Side-chain swaps in a nanobody against an IrrE N-terminal-like domain-containing protein

Target sequence: MKLREIKYKNKVIKVKFKDIEDYAVYHYNDNLLTIRKGLTKRILGRTLFHEIFHIIMTLNDFKVAPHGEERVAELTEEYYSILLNNKILRNTIIRCFKV

Starting nanobody, numbered sequentially along the chain: QVQLQESGGGLVQPGGSLRLSCTASESISNFDLIGWYRQISGKERELVARINVGSGAIDYSDSVKGRFTITRDNTKNTVYLQMNSLKRGDTAVYYCNALKKYGRSVLEIWGQGTQVTVSS

Co-folded model of the target and the binder:
């Protein structure tokens, strides 16, 4: 199954894979995320995490100093790695949100 | 909401001049690249002029060098395109474009466009 869209609040962001120079481009006016074809699974995963963070910041008009936003994006990757490597923690969090 | 608003398009005689303005809803210093593209009817958008905000470097397409000048006014969040010695081939919709770069990812923003028509 191929990623074709991302839903966030009332928006549907289209996803397309194309031959582009950057790893990803978010086309703000078109609600379109273009991702470079042929990325390894590791690079694709990292790219998606970074893009989702930046899209959230952009759509909420949340602005930070230029270096701060990228550092926070990197920390969200580390947070997800904790969840991946700690099954009991992950399952506990999920169980808490199901009520 | 992030917005770019163009103004200053219109009808002009060959050899004439126009100045386009692009006003951003936020500081120009928040972008990495900002400038102008155009779409001639039946063609894809092409670069006209672009400023690297950090370095101040400017890139012009060969077709406009010596005739067009891009400038900015950070106090007004505005980028200008002065177009002199206009030719019929400059007829196009002119778009403001801005990029924010996040490592290997890019946010791209376009204005709505302003029509420039060079006709006698």
């Amino acid at each position: 199954m191929k990623l074709r869209e991302i839903k966030y609040k009332n928006k549907v962001i289209k996803v397309k894979f194309k031959d582009i120079e950057d790893y990803a481009v978010y086309h703000y006016n078109d609600n379109l995320l273009t991702i470079r074809k042929g990325l390894t699974k590791r690079i694709l995963g990292r790219t998606l995490f970074h893009e989702i963070f930046h899209i959230i910041m952009t759509l909420n008009d949340f602005k930070v100093a230029p270096h701060g936003e990228e550092r926070v994006a990197e920390l969200t990757e580390e947070y997800y790695s904790i969840l991946l490597n700690n099954k009991i923690l992950r399952n506990t969090i999920i169980r808490c949100f199901k009520v | 909401q992030v917005q770019l608003q163009e103004s200053g398009g219109g009808l002009v005689q060959p050899g004439g001049s126009l100045r386009l303005s692009c006003t951003a809803s936020e500081s120009i210093s928040n972008f990495d690249l900002i400038g102008w593209y155009r779409q001639i009817s039946g063609k894809e958008r092409e670069l006209v002029a672009r400023i690297n905000v950090g370095s101040g470097a400017i890139d012009y397409s060969d077709s406009v060098k010596g005739r067009f000048t891009i400038t900015r006014d950070n106090t007004k969040n505005t980028v200008y395109l002065q177009m002199n010695s206009l030719k019929r081939g400059d007829t196009a919709v002119y778009y403001c474009n801005a990029l924010k770069k996040y490592g290997r990812s890019v946010l791209e923003i376009w204005g709505q466009g302003t029509q420039v028509t060079v006709s006698s």

All structures and binding changes described here are computed predictions, not experimental observations.

The first mutant is Glu108Ala, in the nanobody's CDR3. Glu108 pairs its backbone with target Tyr26 and Tyr28 and hydrogen bonds to target His27. The swap probably impairs binding severely, as the prediction no longer places the nanobody reliably. Alanine can still make backbone bonds, so the likely loss is a side chain long enough to lie along this target strand.

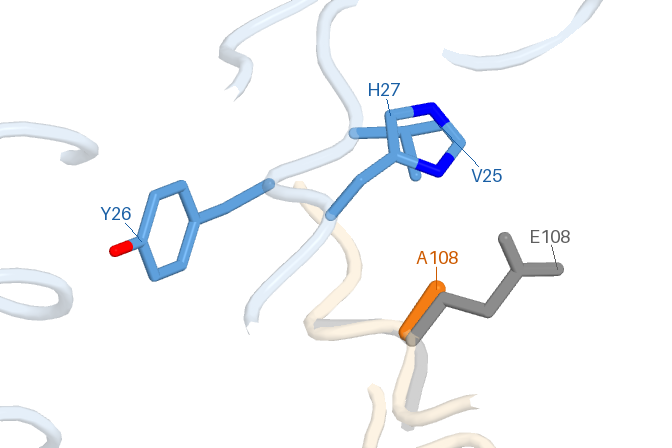
Glu108Ala is shown with target Val25, Tyr26 and His27, the old side chain in gray, the new one in orange and the target's residues in blue. Dashes in these pictures mark polar contacts in a single prediction; some don't hold up in repeat predictions, and the text doesn't count them.

Tyr102Met replaces a CDR3 ring that rests against His54 and Glu69 on the target's helices. In a word, the predicted result is worse. Met102 keeps His54 but loses Glu69, and new salt bridges from nanobody Glu26 to target Lys63 and nanobody Lys101 to target Asp22 do not compensate. A flexible chain may cover this surface less well than a flat ring.

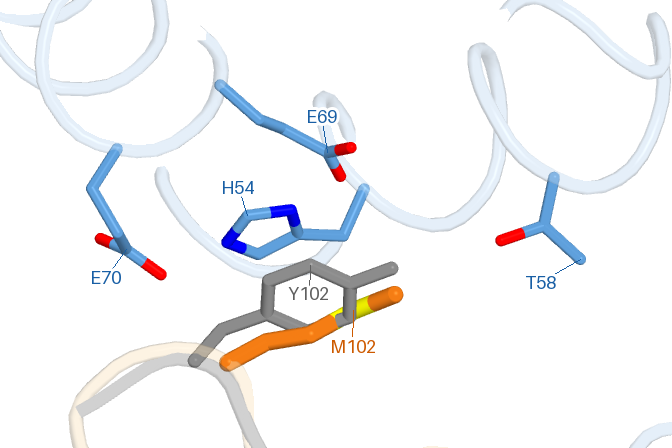
Tyr102Met is shown with target His54, Thr58, Glu69 and Glu70.

Ile109Pro alters the CDR3 residue that leans on target Tyr28. With this swap, predicted binding weakens sharply, and no dependable complex emerges. Proline restricts the backbone and lacks an amide hydrogen, which plausibly distorts the strand pairing made by its neighbor, Glu108.

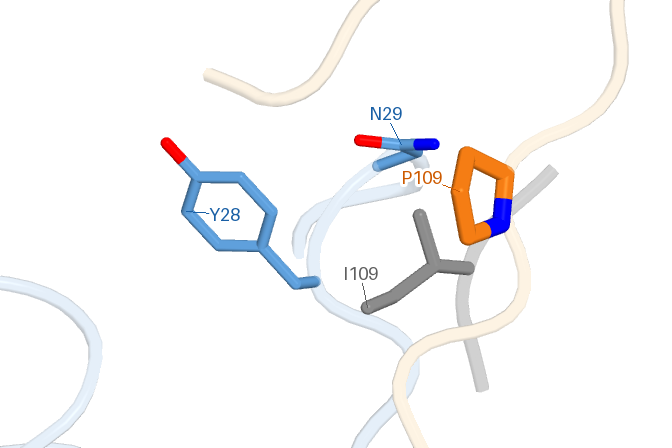
Ile109Pro is shown with target Tyr28 and Asn29.

The next mutant combines Tyr102Phe, Leu107Ile and Glu108Tyr. Tyr102 touches target His54 and Glu69, Leu107 touches target Tyr26 and Thr58, and Glu108 bonds to the target strand. The combination is predicted to impair binding. Phe102 keeps its partners, and Ile107 meets target Tyr26, His54 and Ile55. Tyr108 retains the backbone pairing and covers target Val25 but drops the His27 bond. That loss may matter, although no swap is isolated.

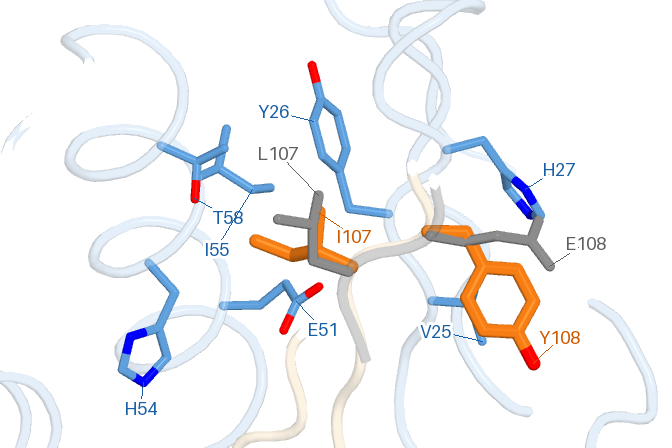
Glu108Tyr and Leu107Ile are shown with target Val25, Tyr26, His27, Glu51, His54, Ile55 and Thr58.

Tyr102Trp, Ser105Asn and Leu107Phe together alter the ring against target His54, a serine hydrogen bonded to target Glu51, and the leucine against target Tyr26 and Thr58. The computed effect is best described as neutral. Trp102 contacts target Tyr26, Glu51 and His54, Asn105 bonds to target Glu51 and the Ala24 backbone, and Phe107 trades Thr58 for target Tyr28. Gains and losses may cancel.

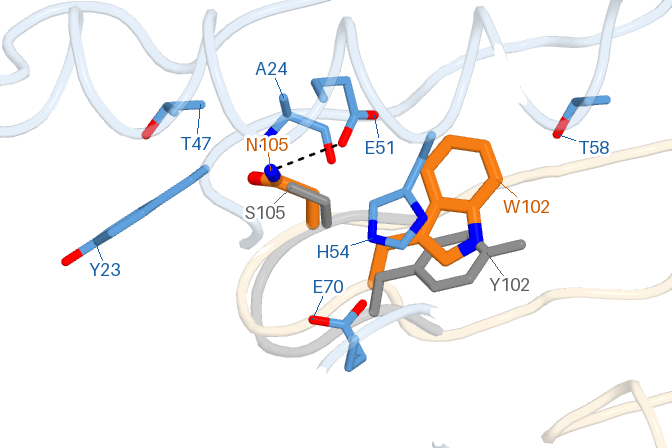
Tyr102Trp and Ser105Asn are shown with target Tyr23, Ala24, Thr47, Glu51, His54, Thr58 and Glu70.

Ser105Pro and Ile109Met replace the residues touching target Glu51 and Tyr28, respectively. With this pair, modelled binding falls steeply, leaving no trustworthy arrangement of the two chains. Proline removes the serine hydroxyl and may strain the backbone beside the paired strand, but a contribution from Met109 cannot be excluded.

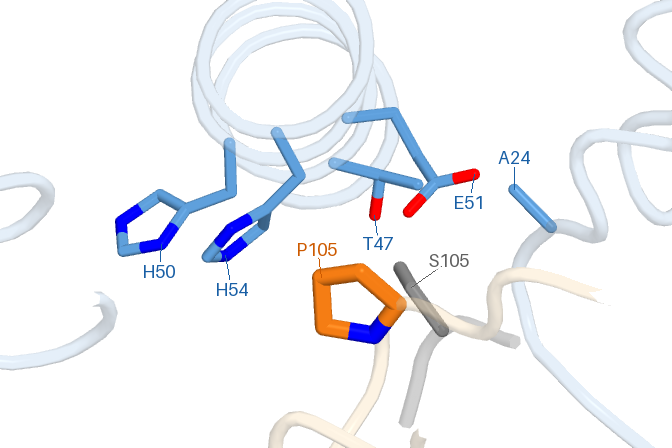
Ser105Pro is shown with target Ala24, Thr47, His50, Glu51 and His54.

Leu107Arg puts a charged side chain where leucine lies against target Tyr26 and Thr58. The swap is predicted to impair binding greatly, and the nanobody's position becomes uncertain. This site between the target's strand and helix accommodates leucine, isoleucine and phenylalanine, so the cost of burying a charge is a likely explanation.

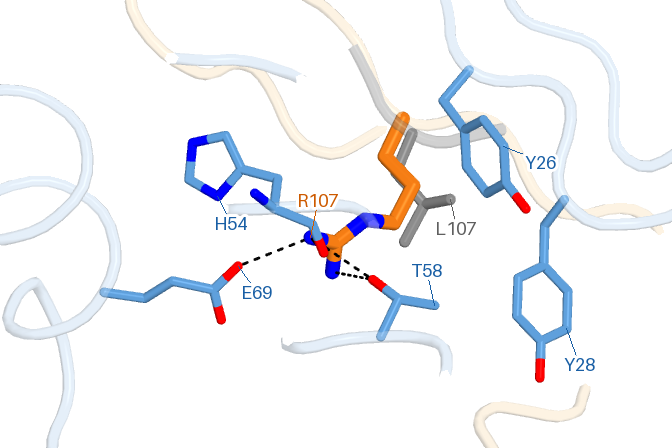
Leu107Arg is shown with target Tyr26, Tyr28, His54, Thr58 and Glu69.

Arg104Trp and Val106Trp enlarge two CDR3 residues. Arg104 rests on target Tyr23 and bonds to its backbone, while Val106 touches target Asp22 and Val25 and pairs with target Ala24 and Tyr26. The predicted verdict is worse. Yet those contacts survive, Trp104 reaches target Arg46 and His50, and Trp106 adds a hydrogen bond to Asp22. The contacts do not explain the decline.

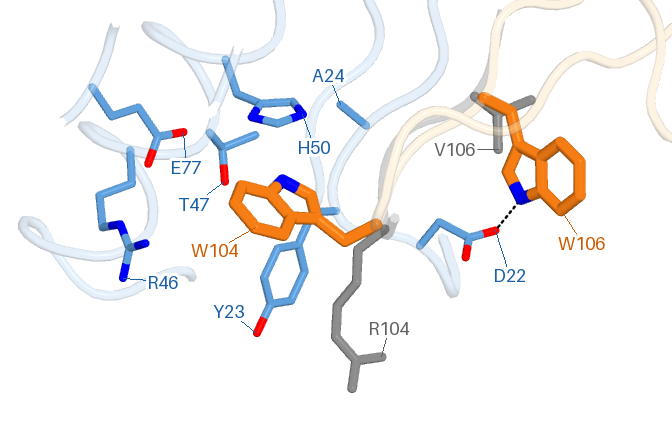
Val106Trp and Arg104Trp are shown with target Asp22, Tyr23, Ala24, Arg46, Thr47, His50 and Glu77.

Arg104Asn shortens and neutralizes the residue beside target Tyr23. With this swap, predicted binding holds steady. Asn104 preserves both the backbone bond and the contact with Tyr23, suggesting that arginine's charge and length contribute little. The starting nanobody remains the working design.

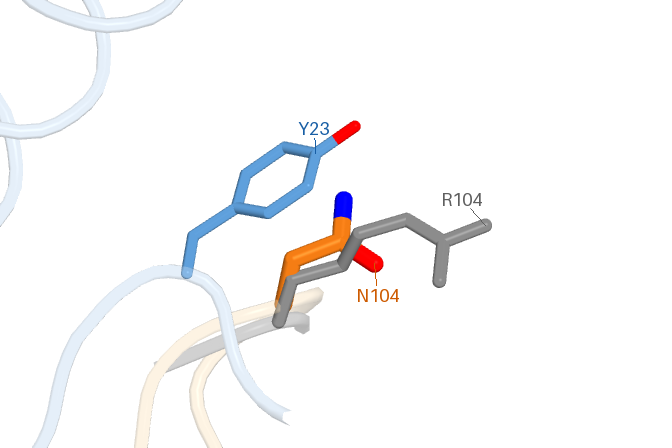
Arg104Asn is shown with target Tyr23.

Tyr102Trp is next tested alone, replacing the ring that meets target His54 and Glu69. It is predicted to improve binding and enters the working design. Trp102 leaves Glu69, spreads across target Tyr26, Glu51, His54 and Ile55, and makes a backbone hydrogen bond to target His50. Nearby, nanobody Gly103 gains a bond to target Glu70, and Ser105 gains one to target Ala24. The broader indole ring probably fills the space beside the helix more completely. Its benefit here suggests that the accompanying swaps offset it in the earlier triple mutant.

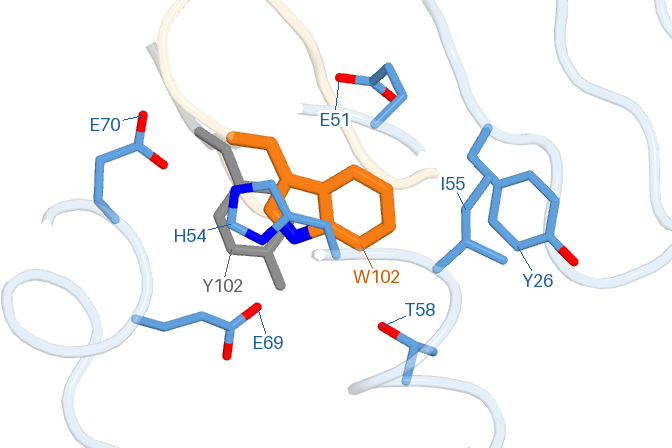
Tyr102Trp is shown with target Tyr26, Glu51, His54, Ile55, Thr58, Glu69 and Glu70.

Ser105Leu and Val106Met follow on this background. Ser105 bonds to target Ala24 and Glu51, and Val106 pairs with the target strand while touching Val25. In short, the prediction is far worse, with no credible docked structure. Leucine can offer neither hydrogen bonds nor a flat ring, and methionine lacks valine's strand-favoring branch. Either could be responsible.

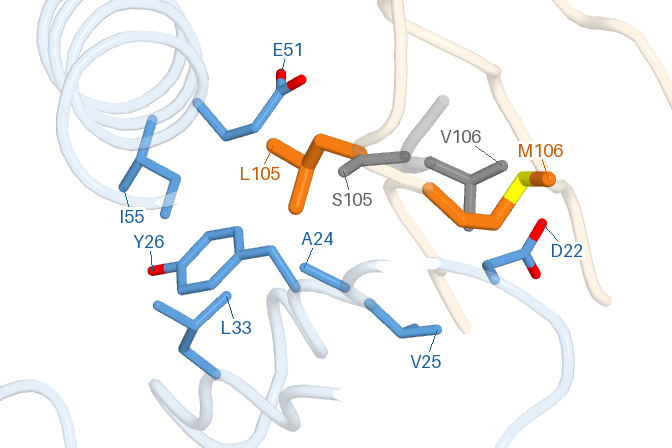
Ser105Leu and Val106Met are shown with target Asp22, Ala24, Val25, Tyr26, Leu33, Glu51 and Ile55.

Ser105Tyr and Leu107Ile replace that same serine and a leucine that now touches target Tyr26 and Tyr28. With these swaps, predicted binding improves, and both join the working design. Tyr105 gives up the serine's hydrogen bonds to lie against target Tyr23, Thr47, His50 and Glu70. Ile107 contacts target Tyr26, His54, Ile55 and Thr58, while nanobody Trp102 shifts toward target Glu69 and Glu70. The ring appears to occupy surface that serine cannot reach, although the two swaps share the credit.

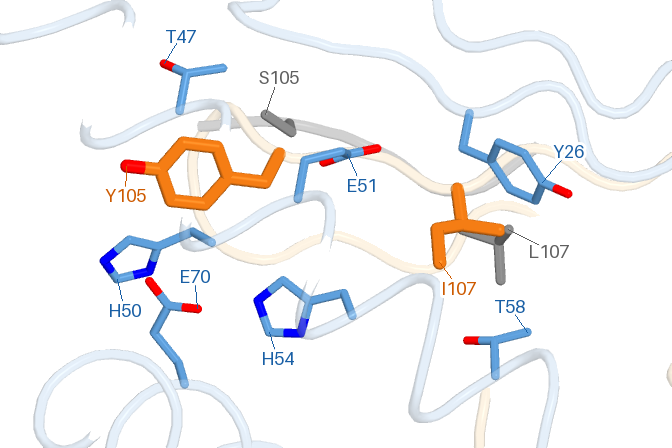
Ser105Tyr and Leu107Ile are shown with target Tyr26, Thr47, His50, Glu51, His54, Thr58 and Glu70.

Arg104Gln and Val106Thr alter the residues running along the target from Glu21 to Tyr26. The pair is expected to make no real difference to binding and is not kept. Gln104 loses target Glu21 and Asp22 but retains its backbone bonds to Tyr23 and Ala24. Thr106, similar to valine in shape, keeps the strand pairing and hydrogen bonds to Asp22. The preserved backbone bonds probably account for the tolerance.

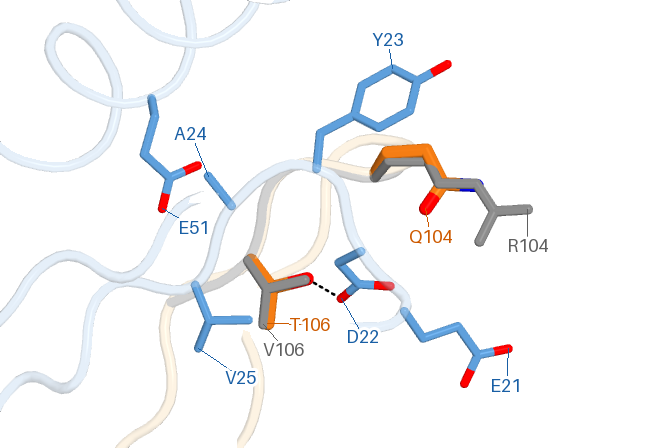
Val106Thr and Arg104Gln are shown with target Glu21, Asp22, Tyr23, Ala24, Val25 and Glu51.

Tyr105Ser and Val106Ile remove the ring against target Tyr23, Thr47, His50 and Glu70 and enlarge the valine beside target Asp22 and Val25. The computed outcome is much worse. Ser105 bonds only to target Glu51, and nanobody Lys101 loses its salt bridge to Asp22. Because Ile106 keeps most of valine's contacts, the missing ring is the likelier cause.

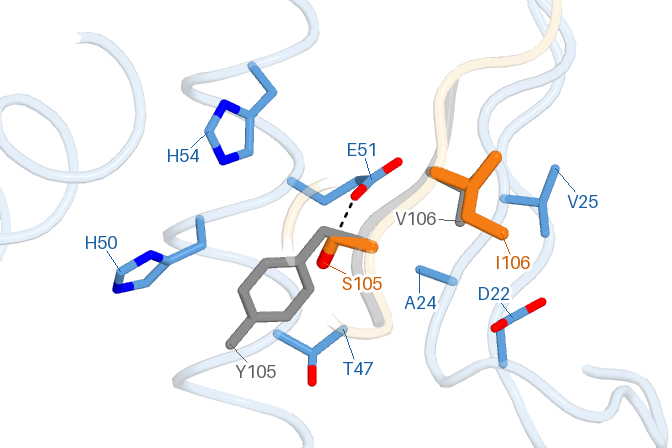
Val106Ile and Tyr105Ser are shown with target Asp22, Ala24, Val25, Thr47, His50, Glu51 and His54.

Another mutant carries Ser55Thr, Arg104Gln and Tyr105His. Ser55, in CDR2, has no lasting target contact, Arg104 lies along target Glu21 to Ala24, and Tyr105 reaches from target Tyr23 to Glu70. With this set, predicted binding weakens. Thr55 stays clear of the target and Gln104 behaves as before, while His105 touches only target Thr47 and His50. Since Gln104 was tolerated earlier, the smaller ring is the main suspect.

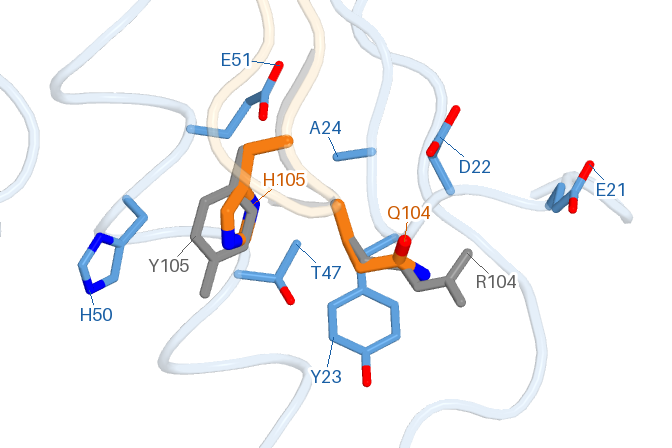
Tyr105His and Arg104Gln are shown with target Glu21, Asp22, Tyr23, Ala24, Thr47, His50 and Glu51.

Ser29Phe, at a CDR1 position with no stable target contact, is paired with Arg104Gln beside target Tyr23. The mutant is predicted to leave binding about the same and is set aside. Phe29 merely grazes target Pro66, Gln104 keeps its backbone bonds, and nanobody Tyr105 loses touch with Tyr23. The added ring seems too peripheral to help.

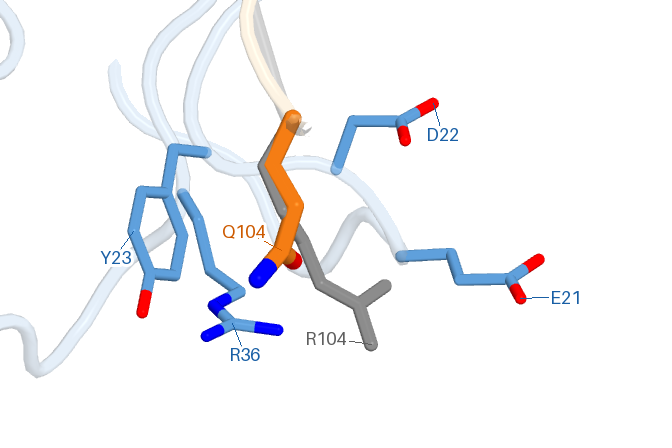
Arg104Gln is shown with target Glu21, Asp22, Tyr23 and Arg36.

Asp32Tyr in CDR1 and Asn52Arg in CDR2 change residues without persistent target contacts, and come with Tyr105Trp at the ring against target Tyr23, Thr47, His50 and Glu70. In a word, the prediction is better, and all three are kept. Trp105 trades Tyr23 for target Arg46, retains the other partners and hydrogen bonds to Thr47. The nanobody's N-terminus also rearranges, with Gln1 and Gln3 replacing Val2 at target Tyr28. Tyr32 and Arg52 remain away from the target, so the indole is the most plausible source of the gain, though indirect effects are possible.

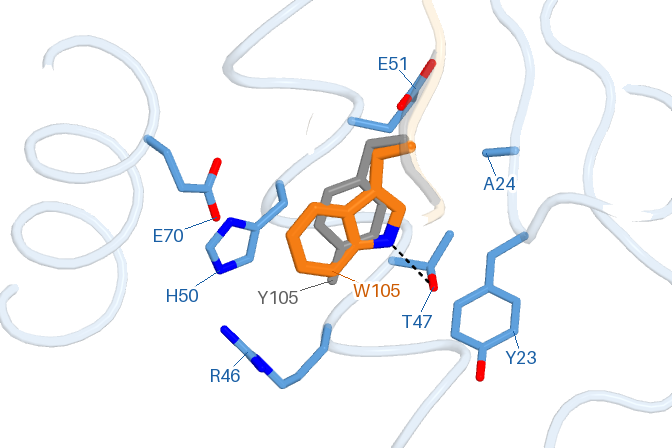
Tyr105Trp is shown with target Tyr23, Ala24, Arg46, Thr47, His50, Glu51 and Glu70.

This mutant is the best design overall, with a confidently modelled interface and far better predicted binding than the start. It carries Asp32Tyr, Asn52Arg, Tyr102Trp, Ser105Trp and Leu107Ile.

Final sequence: QVQLQESGGGLVQPGGSLRLSCTASESISNFYLIGWYRQISGKERELVARIRVGSGAIDYSDSVKGRFTITRDNTKNTVYLQMNSLKRGDTAVYYCNALKKWGRWVIEIWGQGTQVTVSS

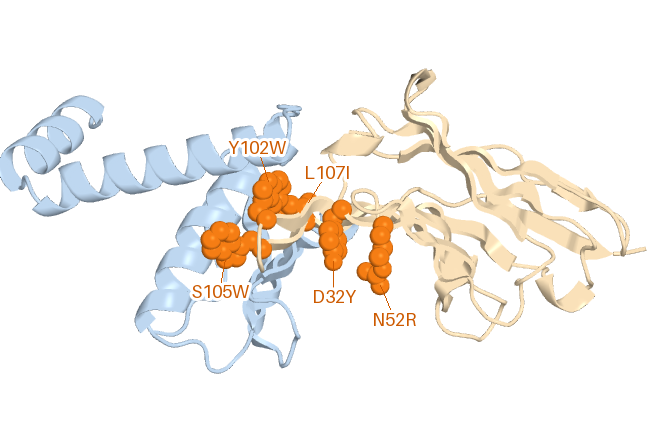
The final complex is shown with the target in pale blue, the nanobody in pale orange and the side chains that differ from the start as orange spheres.

The predictions favor a CDR3 that pairs its backbone with the target from Tyr23 to Tyr28 and lays large rings on the adjacent helices. Tryptophan is preferred at nanobody position 102, against target His54, Glu69 and Glu70, and at 105, against target Arg46, Thr47 and His50. Position 107 suits a hydrophobic residue such as isoleucine, between target Tyr26 and Ile55. Position 106 suits compact valine or threonine, and Glu108 and Ile109 are best retained for target His27 and Tyr28. Position 104 accepts arginine, asparagine or glutamine, all of which preserve its backbone bonding.

The predictions disfavor proline in or beside the paired strand, arginine at 107, alanine at 108 and methionine at 102. Mutants that shrink the ring at 105 or enlarge the residue at 106 also fare worse, although each carries other swaps. Additional contacts alone do not ensure better predicted binding: the gains come where aromatic surface is added against the helices while the strand pairing stays intact.